User: Which surface of the target, a DUF2383 domain-containing protein from Planctomycetota, does this minibinder cover?

Target: MNEERLRIYLDDHLALIVGEMELIGRCQRSNQRYELGQFLGRLMGEVNTQKTLVEDIRSSLGRDHGVSRSLKQGAMWFAEKLGRFKPNDSLLEYSDLSRLVELEGLMAANLERIALWMSLDSVIGDNERFETIAIPSMLKQSQEQLEELKVFHRSAVQRAFSGQSSESRLGG

Starting binder: SSEADQIFFMLLRFHRFVFDRAVERGNDDAASRVARRMVFLAEAHAESGDTETLEAVREITEPYR

In silico complex, binder last:
């Protein structure tokens, strides 16, 4: 097993999971009055538990022995330059379209975690060196979370692009 | 296909969100990791003919690559 590549892979995914939790929090704060807000509160706790397990697996691989360097001080200056693919954030008022875009980001984040658990199951699933008993259940949980996100996404599409009343979401 | 394009843009927007947060926090290591993933995604997508997205991703991420 190539432990250096696995370390890099897990560190990449940990960065994505941190970002996912930030996006969950942003979306939750804007949707507290809806069922979506209750779901996102539950999702945050579940993702945090998954993050902890990934960190435990990561700790079994030791530390990166490479030299890390600061790459660029000017990046903060450019952070606001191009909004072409920027998620909706505090620069604009929150809208039905904002919710739709955030949910699509959460679906993408969820796909990354599904891929992560599939990869870990394949590479380390039978390796006694690692805490692996929970991997199948984390994969299943992540798949169930995606199915729940799809339900909220459908409702968000209807709210963003149709004149339907809030009562139509009860049928879906 | 349009489904592949939808998934690509969903992934790219999520990565951009993570990248922007890492930059905002001064986490250069996380920003660099995500930047390289964004370029990889955009390069794969550019085989469908969308070089404009690739150019934009390269410009946004250049300080961290």
């Amino acid at each position: 097993m190539n432990e250096e590549r696995l370390r890099i892979y897990l560190d990449d995914h940990l960065a994505l999971i941190v970002g996912e939790m930030e996006l969950i929090g942003r979306c939750q704060r804007s949707n507290q009055r809806y069922e979506l807000g209750q779901f996102l509160g539950r999702l945050m706790g579940e993702v945090n538990t998954q993050k902890t397990l990934v960190e435990d697996i990561r700790s079994s691989l030791g530390r990166d022995h490479g030299v890390s360097r600061s790459l660029k001080q000017g990046a903060m200056w450019f952070a606001e330059k191009l909004g072409r693919f920027k998620p909706n954030d505090s620069l604009l008022e929150y809208s039905d379209l904002s919710r739709l875009v955030e949910l699509e980001g959460l679906m993408a984040a969820n796909l990354e975690r599904i891929a992560l658990w599939m990869s870990l199951d394949s590479v380390i699933g039978d390796n006694e060196r690692f805490e692996t008993i929970a991997i199948p259940s984390m994969l299943k949980q992540s798949q169930e979370q995606l199915e729940e996100l799809k339900v909220f996404h459908r409702s968000a599409v209807q709210r963003a692009f149709s004149g339907q009343s809030s009562e139509s979401r009860l049928g879906g | 296909s349009s489904e592949a394009d939808q998934i690509f843009f969903m992934l790219l927007r999520f990565h951009r969100f993570v990248f922007d947060r890492a930059v905002e926090r001064g986490n250069d290591d996380a920003a660099s990791r995500v930047a390289r993933r964004m370029v990889f995604l955009a390069e794969a997508h550019a085989e469908s003919g969308d070089t404009e997205t690739l150019e934009a991703v390269r410009e946004i991420t250049e300080p961290y690559r």

Advisor: It covers a helical face spanning the target's Asp11 to Arg26 and Glu104 to Glu112, where hydrophobic side chains lie among acidic ones. All structures and outcomes here are computed predictions, not measurements. Each replacement is made in the binder and compared with the reference, the best design so far.

User: Is valine in place of Leu11 a downgrade?

Advisor: No, it is predicted to be a lateral move, so the reference stays. On helix 1, leucine touches the target's Ala108 and Glu112. The shorter valine reaches only Ala108, apparently at little cost.

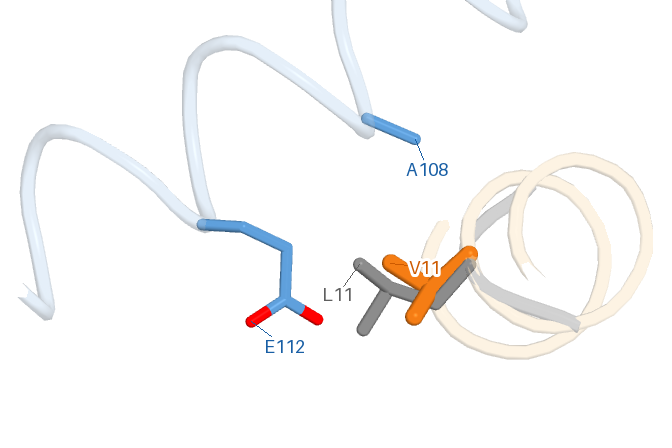
Valine in place of Leu11 near the target's Ala108 and Glu112, with the old side chain gray, the new orange and target residues blue. Here and below, any dashes link polar atoms that lie close in one sampled model; the discussion ignores those that don't recur across predictions.

User: With lysine in place of Arg33, does the binder attach better?

Advisor: No, predicted attachment is far worse. From helix 2, arginine forms salt bridges with the target's Asp11 and Asp12, whereas the lysine design has no reliable placement. Charge alone seems insufficient; arginine's broad guanidinium group may be needed to span both aspartates.

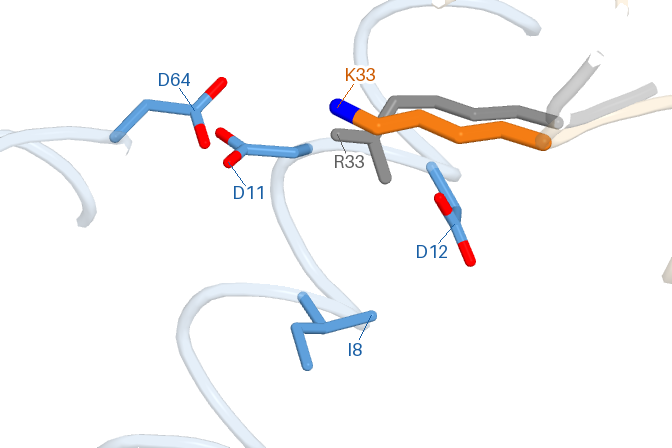
Lysine in place of Arg33, with the target's Asp11 and Asp12.

User: Is lysine in place of Leu11 deleterious?

Advisor: No, it is predicted to be advantageous, and this becomes the reference. Contact moves from the target's Ala108 and Glu112 to Leu111. Lysine's long stem can lie against leucine, and its charge may suit the acidic surroundings, though no salt bridge appears.

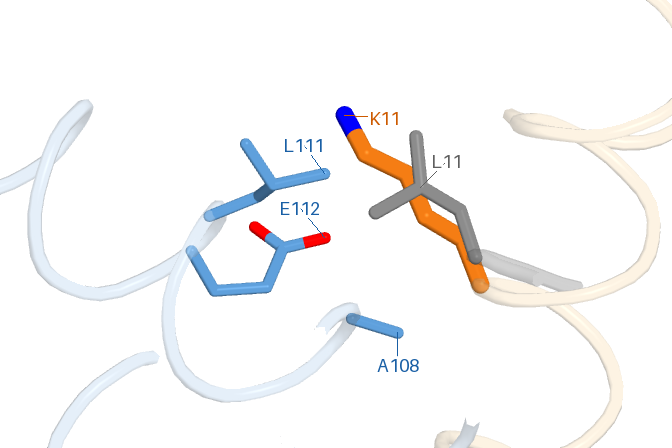
Lysine in place of Leu11, with the target's Ala108, Leu111 and Glu112.

User: Would methionine in place of Phe17, with isoleucine in place of Val18, bind better or worse?

Advisor: Far worse, by prediction, with no dependable pose. On helix 1, Phe17 rests against the target's Glu22, Leu23, Arg26 and Pro87, and Val18 against Leu16 and Gly19. Losing the flat ring or crowding the glycine could each be responsible.

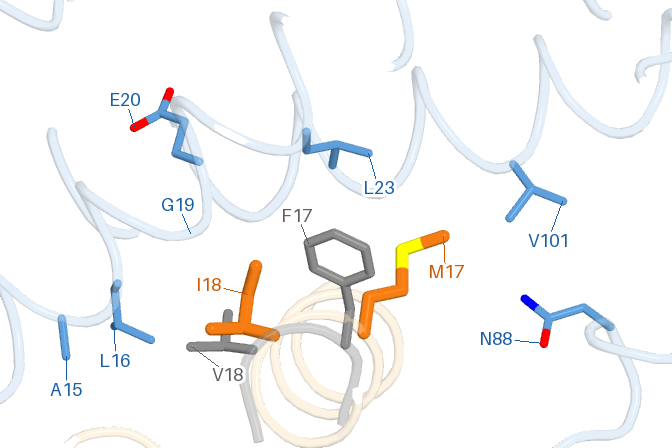
Methionine in place of Phe17 and isoleucine in place of Val18, near the target's Leu16, Gly19 and Leu23.

User: Would you expect tryptophan in place of Phe14 to help engagement?

Advisor: No, it should greatly hinder it, and the predicted pose becomes uncertain. Phe14, on helix 1, nestles among the target's Leu16, Glu20, Gly105, Ala108 and Ala109. The small residues probably form a hollow too tight for tryptophan.

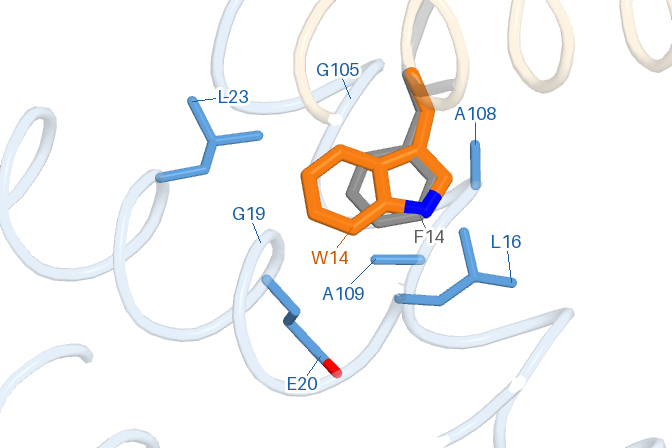
Tryptophan in place of Phe14, overlaid on the earlier pose, with the target's Leu16, Gly105, Ala108 and Ala109.

User: Does leucine in place of Ile60 outperform the reference?

Advisor: No, they are predicted to perform alike, and isoleucine stays. This helix 3 residue grazes the target's Leu82, and leucine also brushes Phe78. Such marginal contacts seem to matter little.

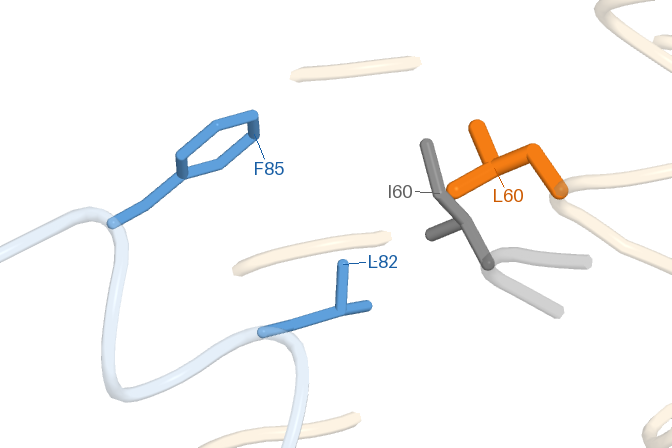
Leucine in place of Ile60, with the target's Leu82 and Phe85.

User: Is aspartate in place of His15, with phenylalanine in place of Tyr64, a downgrade?

Advisor: Yes, a large predicted downgrade, leaving no trustworthy pose. His15 on helix 1 meets the target's Leu16 and Glu112, while Tyr64, in a loop, only skims its Ser70 and Lys72. Repulsion between aspartate and Glu112 is plausible, but neither replacement is isolated.

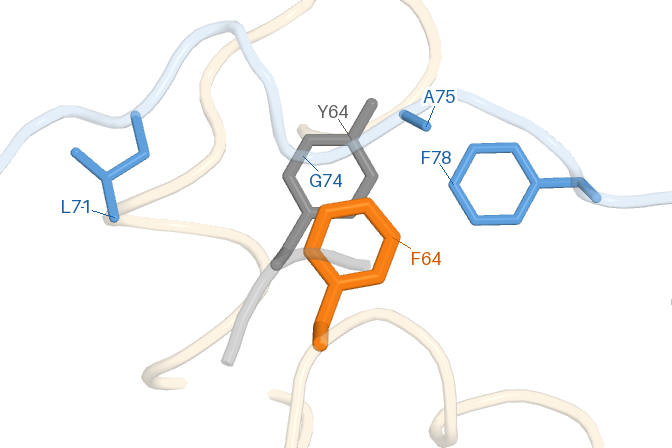
Phenylalanine in place of Tyr64, with the target's Leu71, Gly74 and Phe78.

User: With phenylalanine in place of Arg13 and isoleucine in place of Phe14, is attachment better?

Advisor: No, modelled attachment is much poorer, without a settled pose. This helix 1 pair removes both the salt bridge to the target's Glu104 and the ring beside its Ala108 and Ala109. Either loss might be enough.

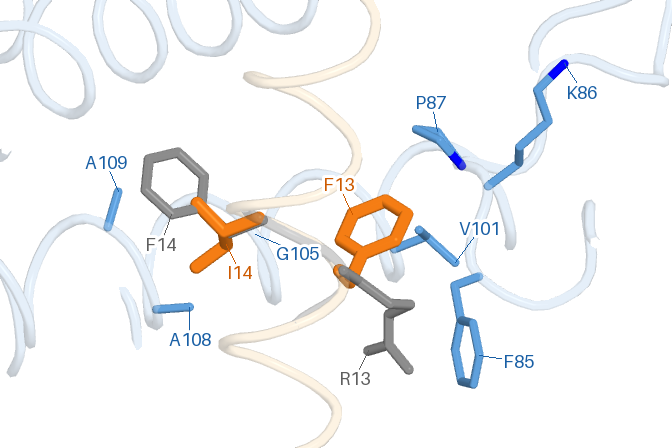
Phenylalanine in place of Arg13 and isoleucine in place of Phe14, overlaid on the earlier pose, with the target's Val101, Gly105 and Ala108.

User: Is histidine in place of Arg37 deleterious?

Advisor: Yes, severely so in the prediction. Arg37 on helix 2 touches the target's Asp12 and Leu16 and forms a salt bridge with Glu112. Histidine, shorter and mostly uncharged, hydrogen-bonds to Asp12 but loses the other partners. The pose shifts, and the binder's Met10 leaves the target's Glu104, suggesting that arginine helps hold the alignment.

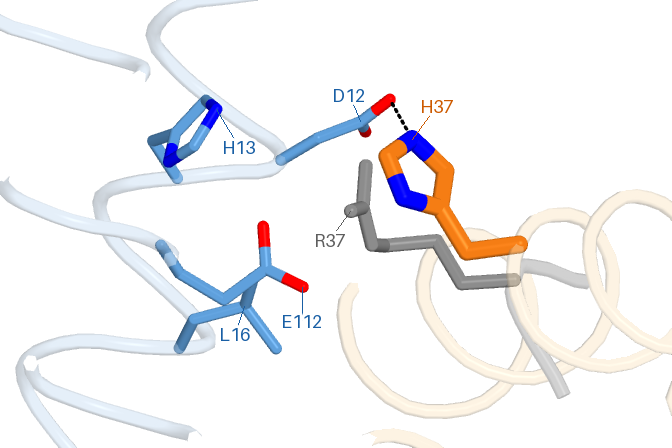
Histidine in place of Arg37, with the target's Asp12, Leu16 and Glu112.

User: Would leucine in place of Ala56, with aspartate in place of Glu62, bind better or worse?

Advisor: Neither; predicted binding is about the same, and the reference stands. Position 56 loses faint contact with the target's Arg84 and Phe85, while position 62 begins to graze its Lys72. Helix 3 again looks peripheral.

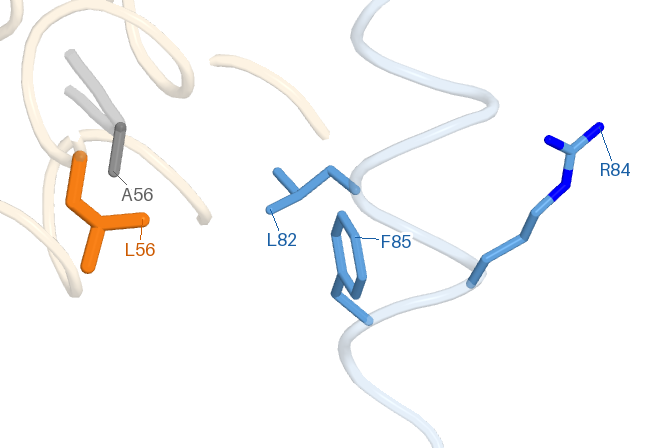
Leucine in place of Ala56, with the target's Leu82, Arg84 and Phe85.

User: Would you expect alanine in place of Arg25, with glycine in place of Ala35, to help?

Advisor: Yes, the pair is predicted to help, and both carry forward. Position 25 on helix 1 gives up its salt bridge with the target's Glu22, while position 35 on helix 2 has no lasting contact either way. The pose shifts: the binder's Val34 meets the target's Leu16, and the binder's Arg33 loses a bridge to the target's Asp64. Reseating may explain the gain, but neither replacement can be credited alone.

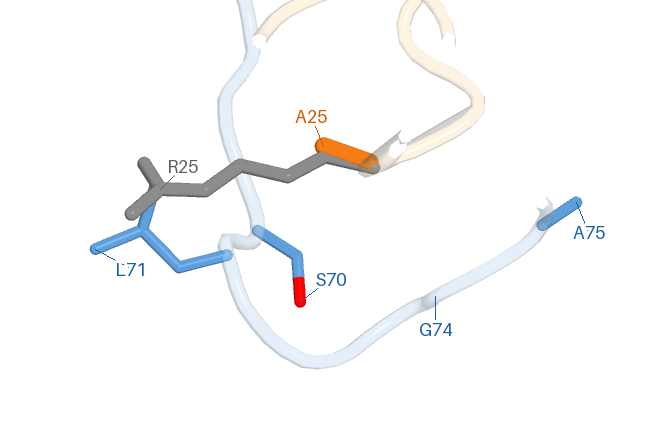
Alanine in place of Arg25, the old binder overlaid on the new pose, with the target's Ser70, Leu71 and Gly74.

User: Does leucine in place of Phe14 outperform the reference?

Advisor: No, it is predicted to underperform badly, with no credible pose. Leucine is hydrophobic but probably cannot fill the space between the target's Leu16, Ala108 and Ala109 as the ring does. With tryptophan also faring poorly, this suggests a close requirement for shape.

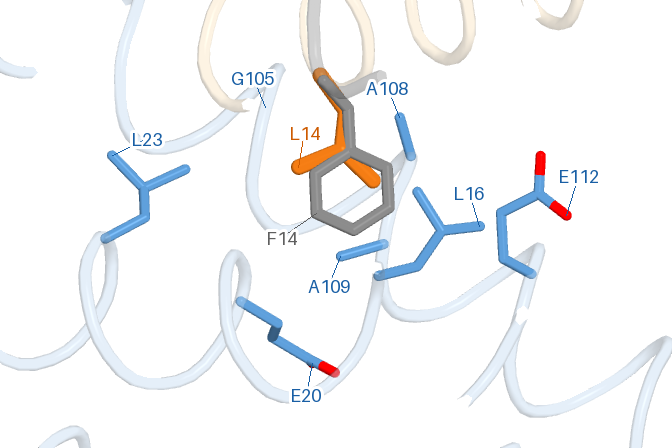
Leucine in place of Phe14, with the target's Leu16, Ala108 and Ala109.

User: Is alanine in place of Phe40 a downgrade?

Advisor: No, it is a predicted upgrade and becomes the reference. Neither side chain at this helix 2 position steadily touches the target, and the binder's Val34 loses contact with the target's Leu16. The contacts do not explain the gain.

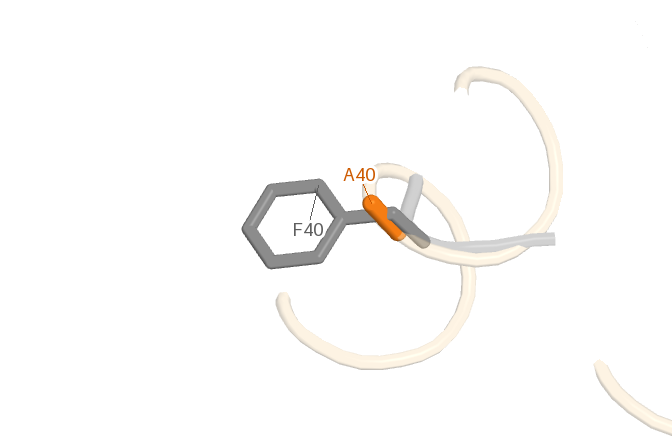
Alanine in place of Phe40, with no target residue close enough to show.

User: With serine in place of Ala25, is attachment better?

Advisor: No, computed attachment is far weaker. Neither residue keeps contact with the target, yet the pose shifts. Serine's lower helix propensity might unsettle helix 1, but the contacts offer no explanation.

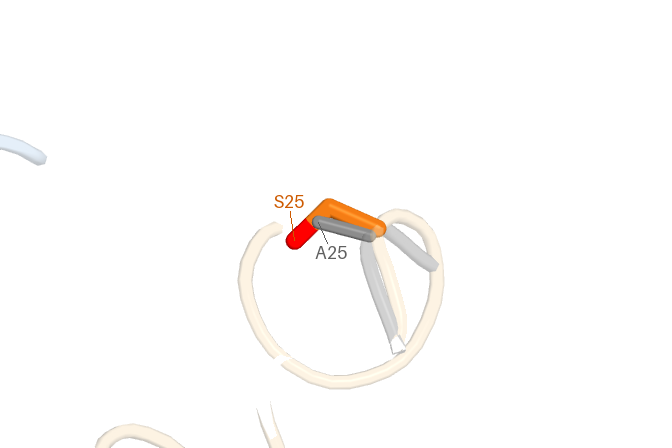
Serine in place of Ala25, the old binder overlaid on the new pose, with no target residue close enough to show.

User: Is tyrosine in place of Arg13, with glutamate in place of Ala25, deleterious?

Advisor: Yes, the predicted harm is large. Tyrosine trades the salt bridge with the target's Glu104 for contact with Val101 and Gly105. Glutamate brings negative charge near the target's Glu22, where alanine makes no contact. Both plausibly suit this acidic face poorly, though their shares are unknown.

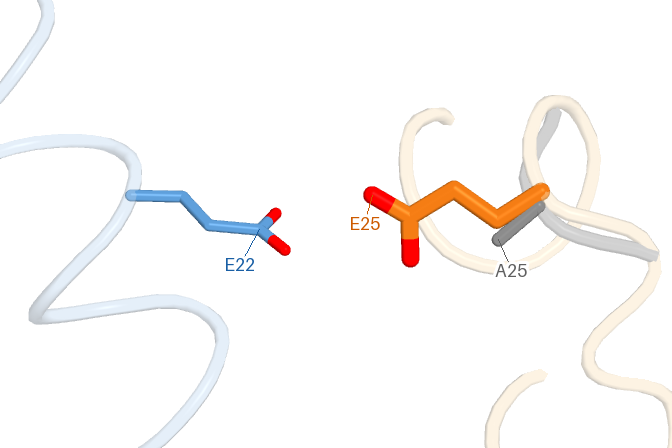
Glutamate in place of Ala25, the old binder overlaid on the new pose, with the target's Glu22.

User: Would phenylalanine in place of Ile7, with tyrosine in place of Arg33, bind better or worse?

Advisor: Much worse, as modelled. On helix 1, phenylalanine presses on the target's Leu111, which isoleucine only brushes. Tyrosine abandons the target's Asp11, Asp12 and Val67, instead hydrogen-bonding to Arg69 and touching Ser70. The binder's Met10 and Lys11 also lose contact with the target's Glu104 and Leu111, respectively. The earlier lysine result points toward losing Arg33, but phenylalanine may contribute.

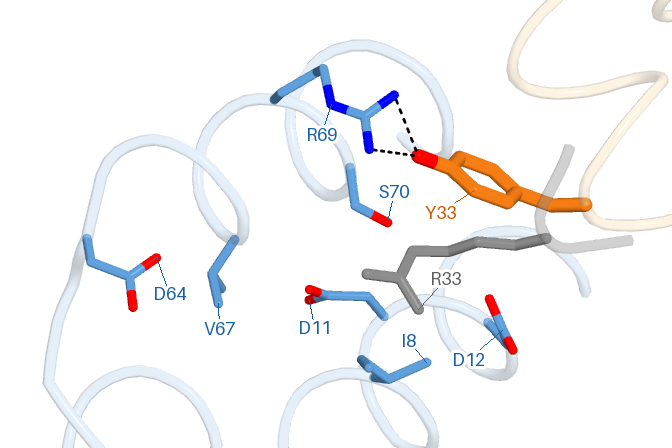
Tyrosine in place of Arg33, with the target's Asp11, Asp12, Arg69 and Ser70.

User: Which design is best overall?

Advisor: The one carrying Lys11, Ala25, Gly35 and Ala40. It is predicted to bind far better than the starting binder, with a confidently modelled interface.

Final binder: SSEADQIFFMKLRFHRFVFDRAVEAGNDDAASRVGRRMVALAEAHAESGDTETLEAVREITEPYR

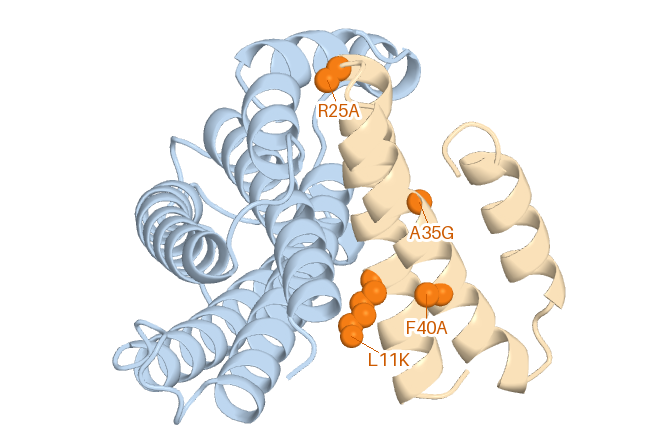
The whole final complex, with the target pale blue, the binder pale orange and side chains that differ from the start as orange spheres.

User: What does this target want from a binder?

Advisor: The predictions favor a closely fitted hydrophobic center flanked by positive charges. The binder's Phe14 fits against the target's Leu16, Ala108 and Ala109. Its Arg33 pairs with the target's Asp11 and Asp12, its Arg37 with Glu112, and its Lys11 lies along Leu111 and Glu112.

They also favor keeping the binder's Arg13 for the target's Glu104, His15 beside Leu16 and Glu112, Phe17 against Leu23 and Arg26, and Val18 over Gly19, though these are tested only in paired replacements. Small residues suit binder positions 25, 35 and 40 for unclear reasons, and the tested helix 3 replacements make little difference.

The predictions argue against resizing Phe14, replacing Arg33 or Arg37, putting serine at position 25 and, less certainly, bringing acidic side chains near the target's Glu22 or Glu112.